# Fitting a nanobody to a bacterial four-helix bundle

A helical surface buries much of its backbone hydrogen-bonding capacity, leaving a binder to work largely with side chains and neighboring loops. This site, on a bacterial four-helix bundle protein, mixed small and hydrophobic helical residues with charged ones, beside an acidic loop. A nanobody had to cover the nonpolar patches without stranding the charges.

Target sequence: MGNGEWAVGGDRPHERLDAWQQGTLLVKAIYGLSAGFPAEERFGLTQQMRRAAVSIPSNLAEGSARNGAREYAHFISVARGSLAELTTQIQIARMLGHLDDTTEILTLTDHVGRLLTGLHRKWSAQ

Starting nanobody: QVQLVESGGGLVQAGGSLRLSCAASGSGVTPISSGWYRQAPGKQRELVAVIRIVGPPEYADSVEGRSTISSDNAKNTVYLQLSSLKPEDTAVYYCNASVLGGSSGGKAEEYWGQGTQVTVSS

The two are predicted to dock like this:
Amino acid sequence: MGNGEWAVGGDRPHERLDAWQQGTLLVKAIYGLSAGFPAEERFGLTQQMRRAAVSIPSNLAEGSARNGAREYAHFISVARGSLAELTTQIQIARMLGHLDDTTEILTLTDHVGRLLTGLHRKWSAQ
Amino acid sequence: QVQLVESGGGLVQAGGSLRLSCAASGSGVTPISSGWYRQAPGKQRELVAVIRIVGPPEYADSVEGRSTISSDNAKNTVYLQLSSLKPEDTAVYYCNASVLGGSSGGKAEEYWGQGTQVTVSS
């Protein structure tokens, strides 16, 4: 299991990564939060946030399946970009009144961010 | 709507072990922390253990070294393993979770289970 407390996935190498595990928990949280957004956002902010969130663990899985540390580091960098996009979208949702407390979800994005940065640093040094 | 259901309680001899389970139901929910509290007759409810999505698990001093909290997020279930049980562990054990969902505007909402009795005989 990931950090031994909150785990998802199975035995594949990317599924043991703390970043991938926390990324999938972030996806679950974003789907739950955005389910409460107004219907007008269904194909706007809701869709955009869900796409950005899903991109994070998806890029980690794709990068881990590729050859070479440089290519993996690139996919990790793409995941970091998607996290930055998502973080901005969370703040926009708050500004629009779709969320009125972002403390917990931003704590999770910060945590995923630290994990992605550490992972990127590791594979950029190879 | 989130519902927490505890199981695994019962009568155990001192020195024995139990595994408590807490299953969370509901779609679109993400527990950000889950924990176990206990309440003996005439006492206040006290924390036993908590597991958080971010950060390490925490344990009350009274169970540190003989308890393990863990989660299975695929099953939305949190477990508390208690070993070296003592008569003073006798209490009703309650599962607690803070859960993110869409209807709360982003605020985590707290839920409690019905409780499961643990009785440790000497």
């Amino acid at each position: 299991m990931g950090n031994g407390e909150w785990a998802v996935g199975g035995d594949r190498p990317h599924e043991r990564l703390d970043a991938w595990q926390q990324g999938t928990l972030l996806v679950k949280a974003i789907y739950g939060l955005s389910a409460g957004f107004p219907a007008e956002e269904r194909f706007g902010l809701t869709q955009q946030m869900r796409r950005a969130a899903v991109s994070i663990p998806s890029n980690l899985a794709e990068g881990s399946a590729r050859n070479g540390a440089r290519e993996y580091a690139h996919f990790i960098s793409v995941a970091r970009g998607s996290l930055a996009e998502l973080t901005t979208q969370i703040q926009i949702a708050r500004m629009l009144g779709h969320l009125d407390d972002t403390t917990e979800i931003l704590t999770l994005t910060d945590h995923v961010g630290r994990l992605l940065t550490g992972l990127h640093r590791k594979w950029s040094a190879q | 709507q989130v519902q927490l259901v505890e199981s695994g309680g019962g009568l155990v001899q001192a020195g024995g072990s139990l595994r408590l389970s807490c299953a969370a139901s509901g779609s679109g929910v993400t527990p950000i922390s889950s924990g176990w509290y206990r309440q003996a007759p005439g006492k206040q409810r006290e924390l036993v253990a908590v597991i958080r999505i971010v950060g390490p698990p925490e344990y009350a001093d009274s169970v540190e070294g003989r308890s393990t909290i863990s989660s299975d997020n695929a099953k939305n279930t949190v477990y508390l393993q208690l070993s070296s049980l003592k008569p003073e562990d006798t209490a009703v054990y309650y599962c607690n979770a803070s859960v993110l969902g869409g209807s709360s505007g982003g605020k985590a909402e707290e839920y409690w289970g019905q409780g499961t009795q643990v009785t440790v005989s000497s």

Numbering runs sequentially along each chain, without an antibody scheme. All structures and binding effects here were computed, and however plausible, none was measured. Each variant was compared with the parent sequence, the best design up to that point.

## V29D

Binder Val29, in CDR1, grazed target Lys28. Following V29D, the complex was predicted to be less stable. Aspartate also only grazed the lysine, forming no salt bridge to offset the probable loss of hydrophobic character.

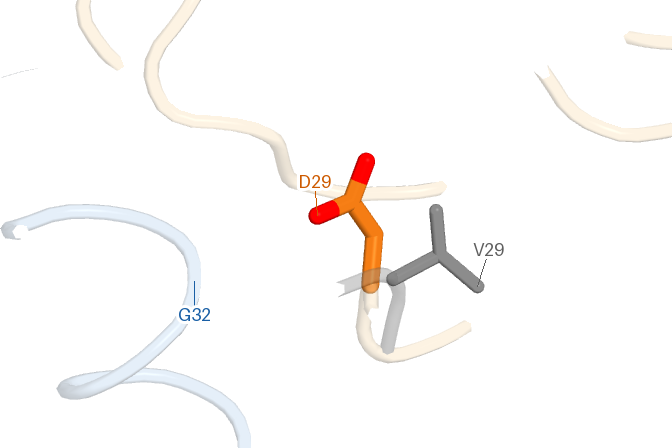
V29D near target Gly32, with the old side chain gray, the new one orange and target residues blue. The close-ups each come from a single predicted structure, whose polar contacts are dashed; the text counts only contacts that most of the models share.

## S33G

Binder Ser33, in CDR1, had no steady target contact. The predicted effect of S33G on binding was a reduction. Glycine brushed target Trp6, and binder Thr30 and Lys107 gained contacts, so the penalty may have come from a floppier backbone.

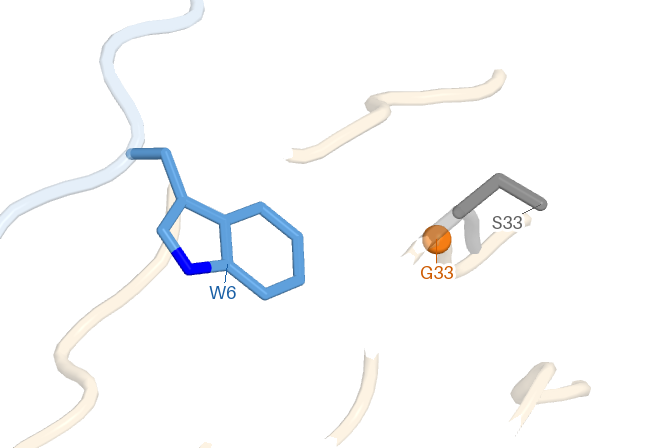
S33G with target Trp6.

## K107L

Binder Lys107, in CDR3, lightly touched target Asp101. With K107L, the binder was expected to hold the target far more loosely. No reliable arrangement emerged, perhaps because a positive charge near the acidic loop mattered even without close contact.

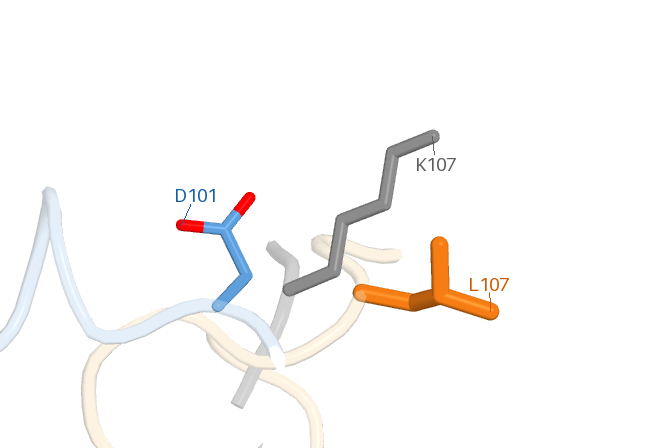
K107L laid onto the parent's pose, with target Asp101.

## G105L

Binder Gly105, in CDR3, hydrogen-bonded backbone to backbone with target Asp100 and Asp101. Applied to the parent sequence, G105L was roughly binding-neutral in the model. Leucine kept those bonds and lay against target Leu99 and Asp100. However, the binder shifted and its Thr30 lost a hydrogen bond to the backbone of target Ala29, possibly cancelling any gain.

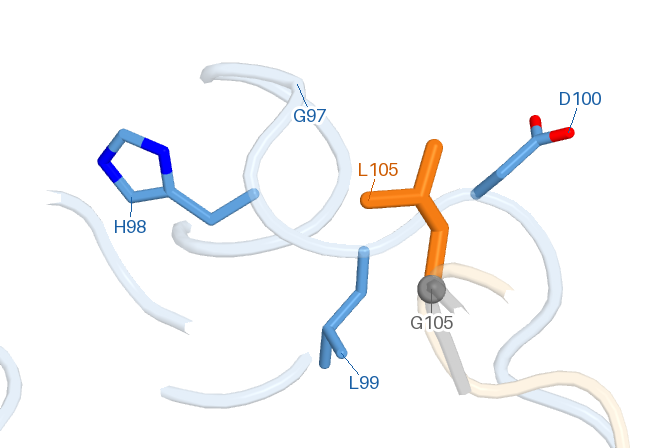
G105L with target Gly97, His98, Leu99 and Asp100.

## G105D

The same glycine, paired with the target loop's backbone, became aspartate. Following G105D, the modelled complex was much less stable. The binder could not be placed reliably, plausibly because target Asp100 and Asp101 repelled the added carboxylate.

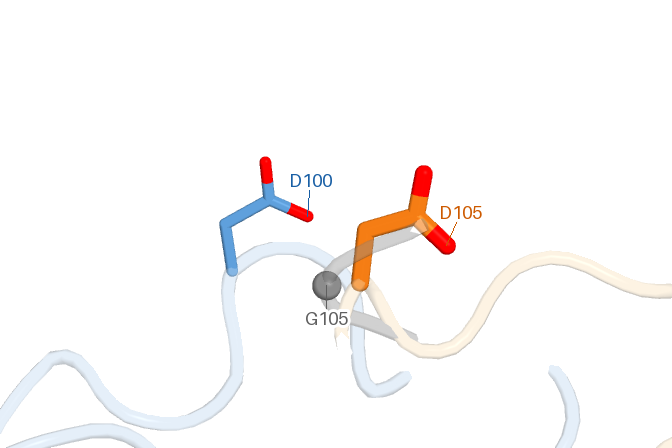
G105D with target Asp100.

## G28R, P57I and G105A

Binder Gly28 (CDR1) grazed target Gly32, Pro57 (CDR2) had no steady partner, and Gly105 held the loop backbone. The computed effect of the three mutations was about neutral. Arg28 rested on target Gly32 but approached the like-charged target Arg50, Ile57 brushed target Met1, and Ala105 kept the backbone bonds. Binder Thr30 lost its bond to target Ala29, so gains and losses may have balanced.

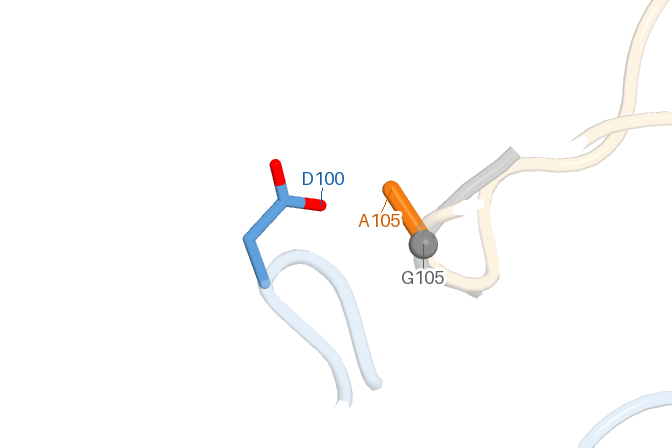
G105A with target Asp100.

## I53Y

Binder Ile53, in CDR2, lay against target Leu25 and Leu108 and hydrogen-bonded through its backbone to target Gln22. With I53Y, the binder was predicted to bind more loosely. Tyrosine kept the leucine contacts, reached target His111 and bonded to the backbone of target Gln22 and Leu26, while binder Thr30 lost its Ala29 bond. The ring may have been too bulky despite its extra contacts.

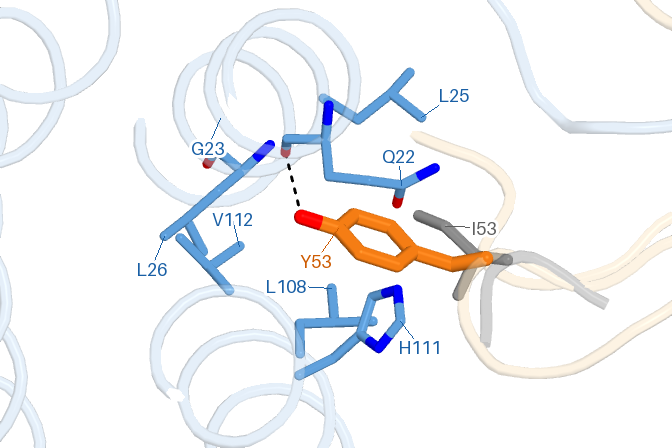
I53Y among target Gln22, Leu25, Leu26, Leu108 and His111.

## I53S, V54T and G105R

In CDR2, binder Ile53 touched target Gln22, Leu25 and Leu108, and Val54 touched target Leu108 and His111; Gly105 paired with the acidic loop. Together, these mutations favored predicted binding, and the variant became the parent sequence.

Ser53 kept the Gln22 bond and Thr54 the His111 contact, but both left the leucines. Arg105 retained the backbone pairing, adding a salt bridge to target Asp100 and a hydrogen bond to target Gly97's backbone. Binder Ala108 met target Glu104, while Thr30 lost its Ala29 bond. Charge complementarity was an attractive explanation, though no mutation was tested alone.

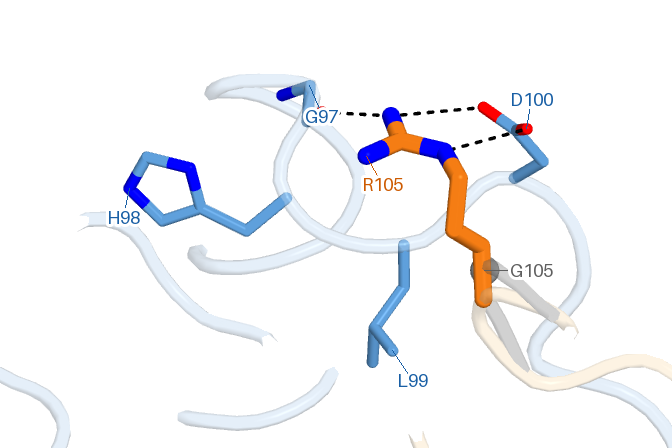
G105R with target Gly97, His98, Leu99 and Asp100.

## L100I, G102R and G106K

In CDR3, binder Leu100 lay against target Glu104, Gly102 bordered target Gly32, and Gly106 grazed target Leu33, Leu99 and Asp101. Following these mutations, the complex was predicted to be far less stable. No dependable pose remained. Long side chains replacing glycines may have crowded the interface, or the altered branching at 100 may have fitted poorly.

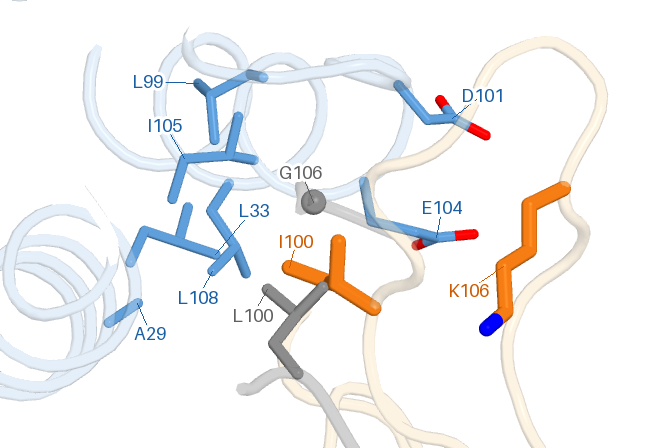
G106K and L100I laid onto the parent's pose, with target Leu33, Leu99, Asp101, Glu104 and Ile105.

## V29I

Binder Val29 still only grazed target Lys28. The predicted effect of V29I was an improvement, and it was carried forward. Isoleucine touched the lysine just as lightly, so contacts did not explain the gain. Given the aspartate result, hydrophobic bulk here may have helped support CDR1.

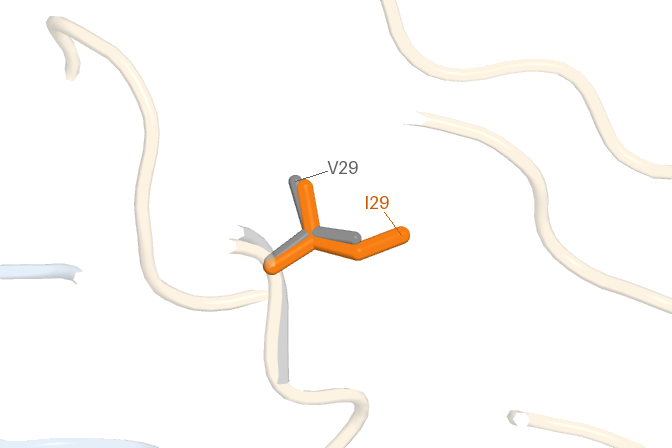
V29I, with no target residue close enough to be drawn.

## T30V, T54V and R105G

In this parent, binder Thr30 touched target Leu25 and Ala29 and again bonded to Ala29's backbone. Thr54 touched target His111, and Arg105 bridged to target Asp100. With all three mutated, the binder was expected to bind much more loosely. The valines kept the packing and glycine the backbone pairing, but the binder shifted. Losing the Thr30 hydroxyl and the arginine's interactions probably contributed, in unknown shares.

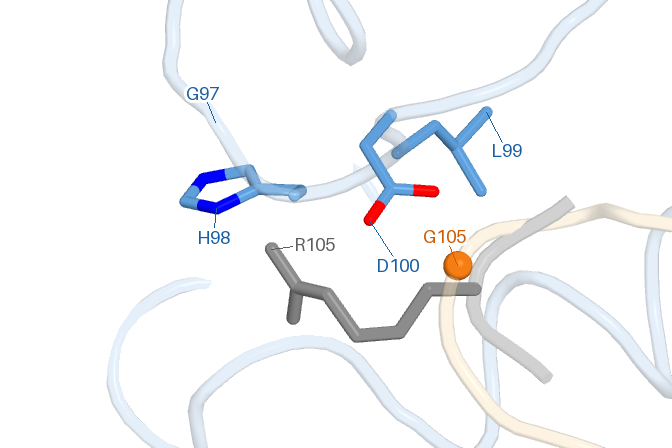
R105G with target Gly97, His98, Leu99 and Asp100.

## G101A, G102M and R105K

Binder Gly101 and Gly102 grazed target Leu33 and Gly32 respectively, while Arg105 gripped the acidic loop. This combination was approximately binding-neutral in the prediction. Ala101 added little, and Met102 reached target Ala35 and Gly36. Lys105 kept the backbone pairing and touched target Leu99 and Asp100, without the salt bridge or Gly97 bond. A shifted pose brought CDR2 against target Glu5 and Trp6, so new packing may have offset the polar losses.

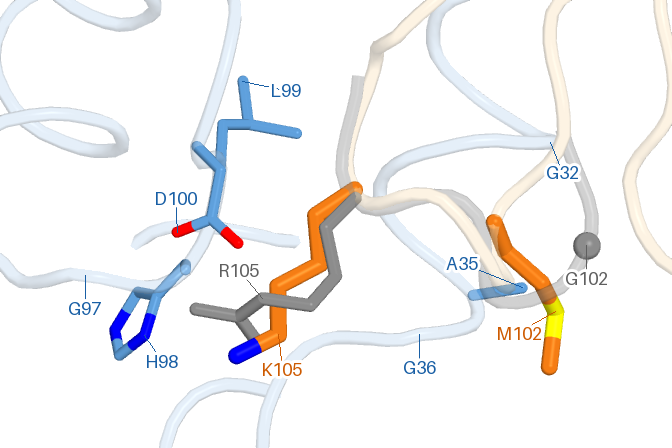
R105K and G102M with target Gly32, Ala35, Gly36, Leu99 and Asp100.

## I32R

Binder Ile32, in CDR1, rested against target Glu104. Following I32R, the computed complex was far less stable. Despite the opposite charge nearby, no credible pose emerged, suggesting that this position needed compact nonpolar packing.

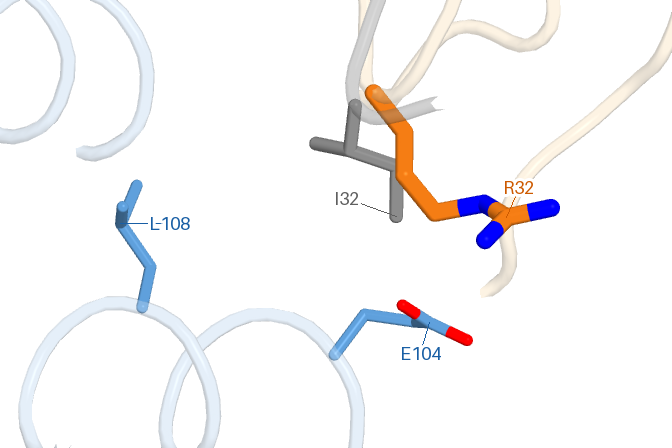
I32R with target Glu104 and Leu108.

## G102P

Binder Gly102 made only glancing contact with target Gly32. The modelled effect of G102P was an improvement, and this variant became the parent sequence. Proline settled against target Ala35. Its ring probably suited that small helical residue and may also have stiffened the glycine-rich CDR3.

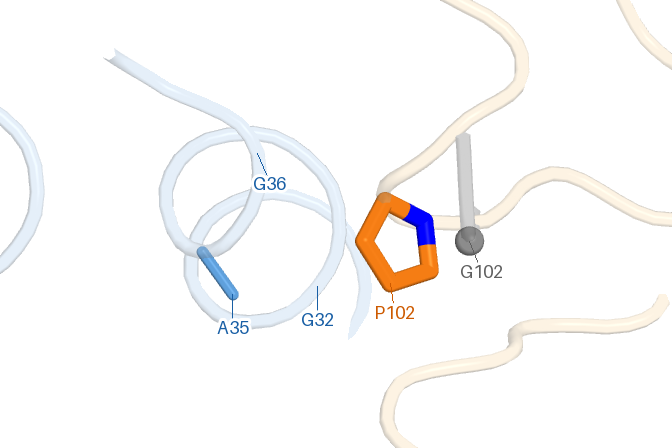
G102P with target Gly32, Ala35 and Gly36.

## I32F, T54S and L100H

Binder Ile32 and Leu100 both lay against target Glu104, and Thr54 against target His111. With these mutations, the binder was predicted to bind far more loosely. It had no trustworthy placement. Rings at 32 and 100 may have overfilled the space around Glu104, though the serine could also have contributed.

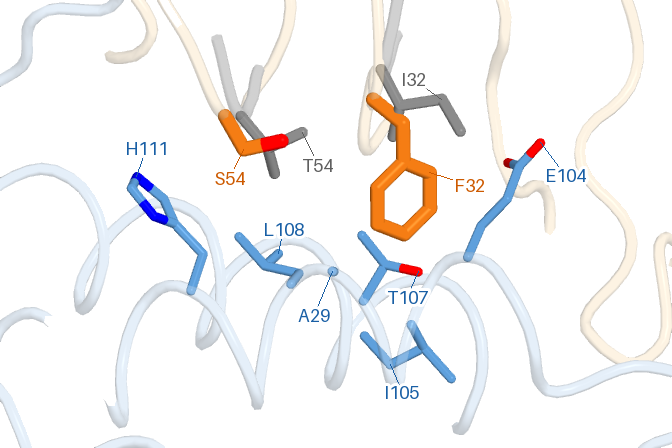
I32F and T54S with target Glu104, Thr107, Leu108 and His111.

## P31I

Binder Pro31, in CDR1, had no steady target contact. Applied to the parent sequence, P31I left predicted binding about the same and was not kept. Isoleucine met target Trp6 and binder Ala108 gained contact with target Glu104, but framework Asn73 left target Leu25, apparently an even trade.

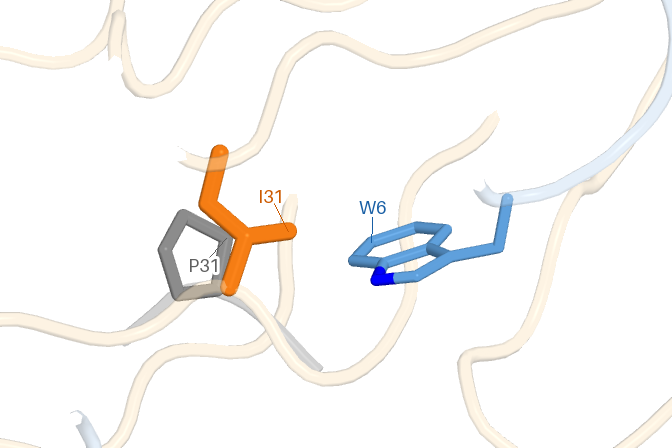
P31I with target Trp6.

## What the predictions favor

The best design carried V29I, I53S, V54T, G102P and G105R. Its modelled interface was confident, and its predicted binding far better than the starting nanobody's.

Final nanobody: QVQLVESGGGLVQAGGSLRLSCAASGSGITPISSGWYRQAPGKQRELVAVIRSTGPPEYADSVEGRSTISSDNAKNTVYLQLSSLKPEDTAVYYCNASVLGPSSRGKAEEYWGQGTQVTVSS

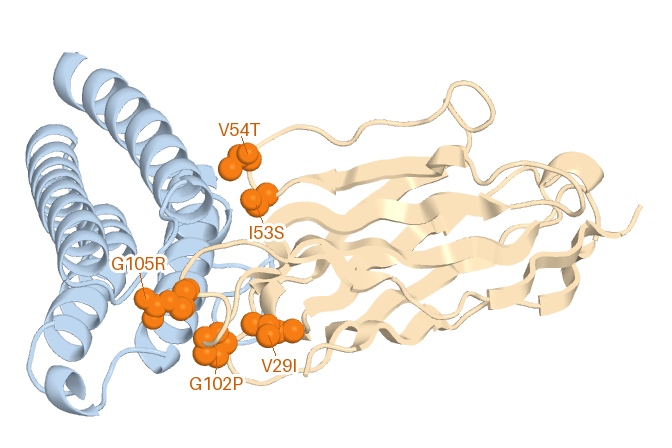
The final complex, with the target pale blue, the binder pale orange and side chains that differ from the start as orange spheres.

At the acidic loop, the predictions favored backbone pairing with target Asp100 and Asp101, with arginine at binder 105 and lysine retained at 107. Along the helices, they favored aliphatic binder Ile32 and Leu100 against target Glu104, Pro102 against target Ala35, and hydrophobic isoleucine at binder 29.

Small polar residues completed the preferred interface: binder Thr30 on target Leu25 and Ala29, Ser53 bonding through its backbone to target Gln22, and Thr54 on target His111. Framework Asn73 and Asn76 bonded to target Lys28. Support for Ser53, Thr54, Leu100 and Arg105 came only from combined mutations.

The predictions argued against aspartate at binder 29 or 105, arginine at 32, glycine at 33, tyrosine at 53 and leucine at 107. Extra contacts alone did not reliably improve predicted binding.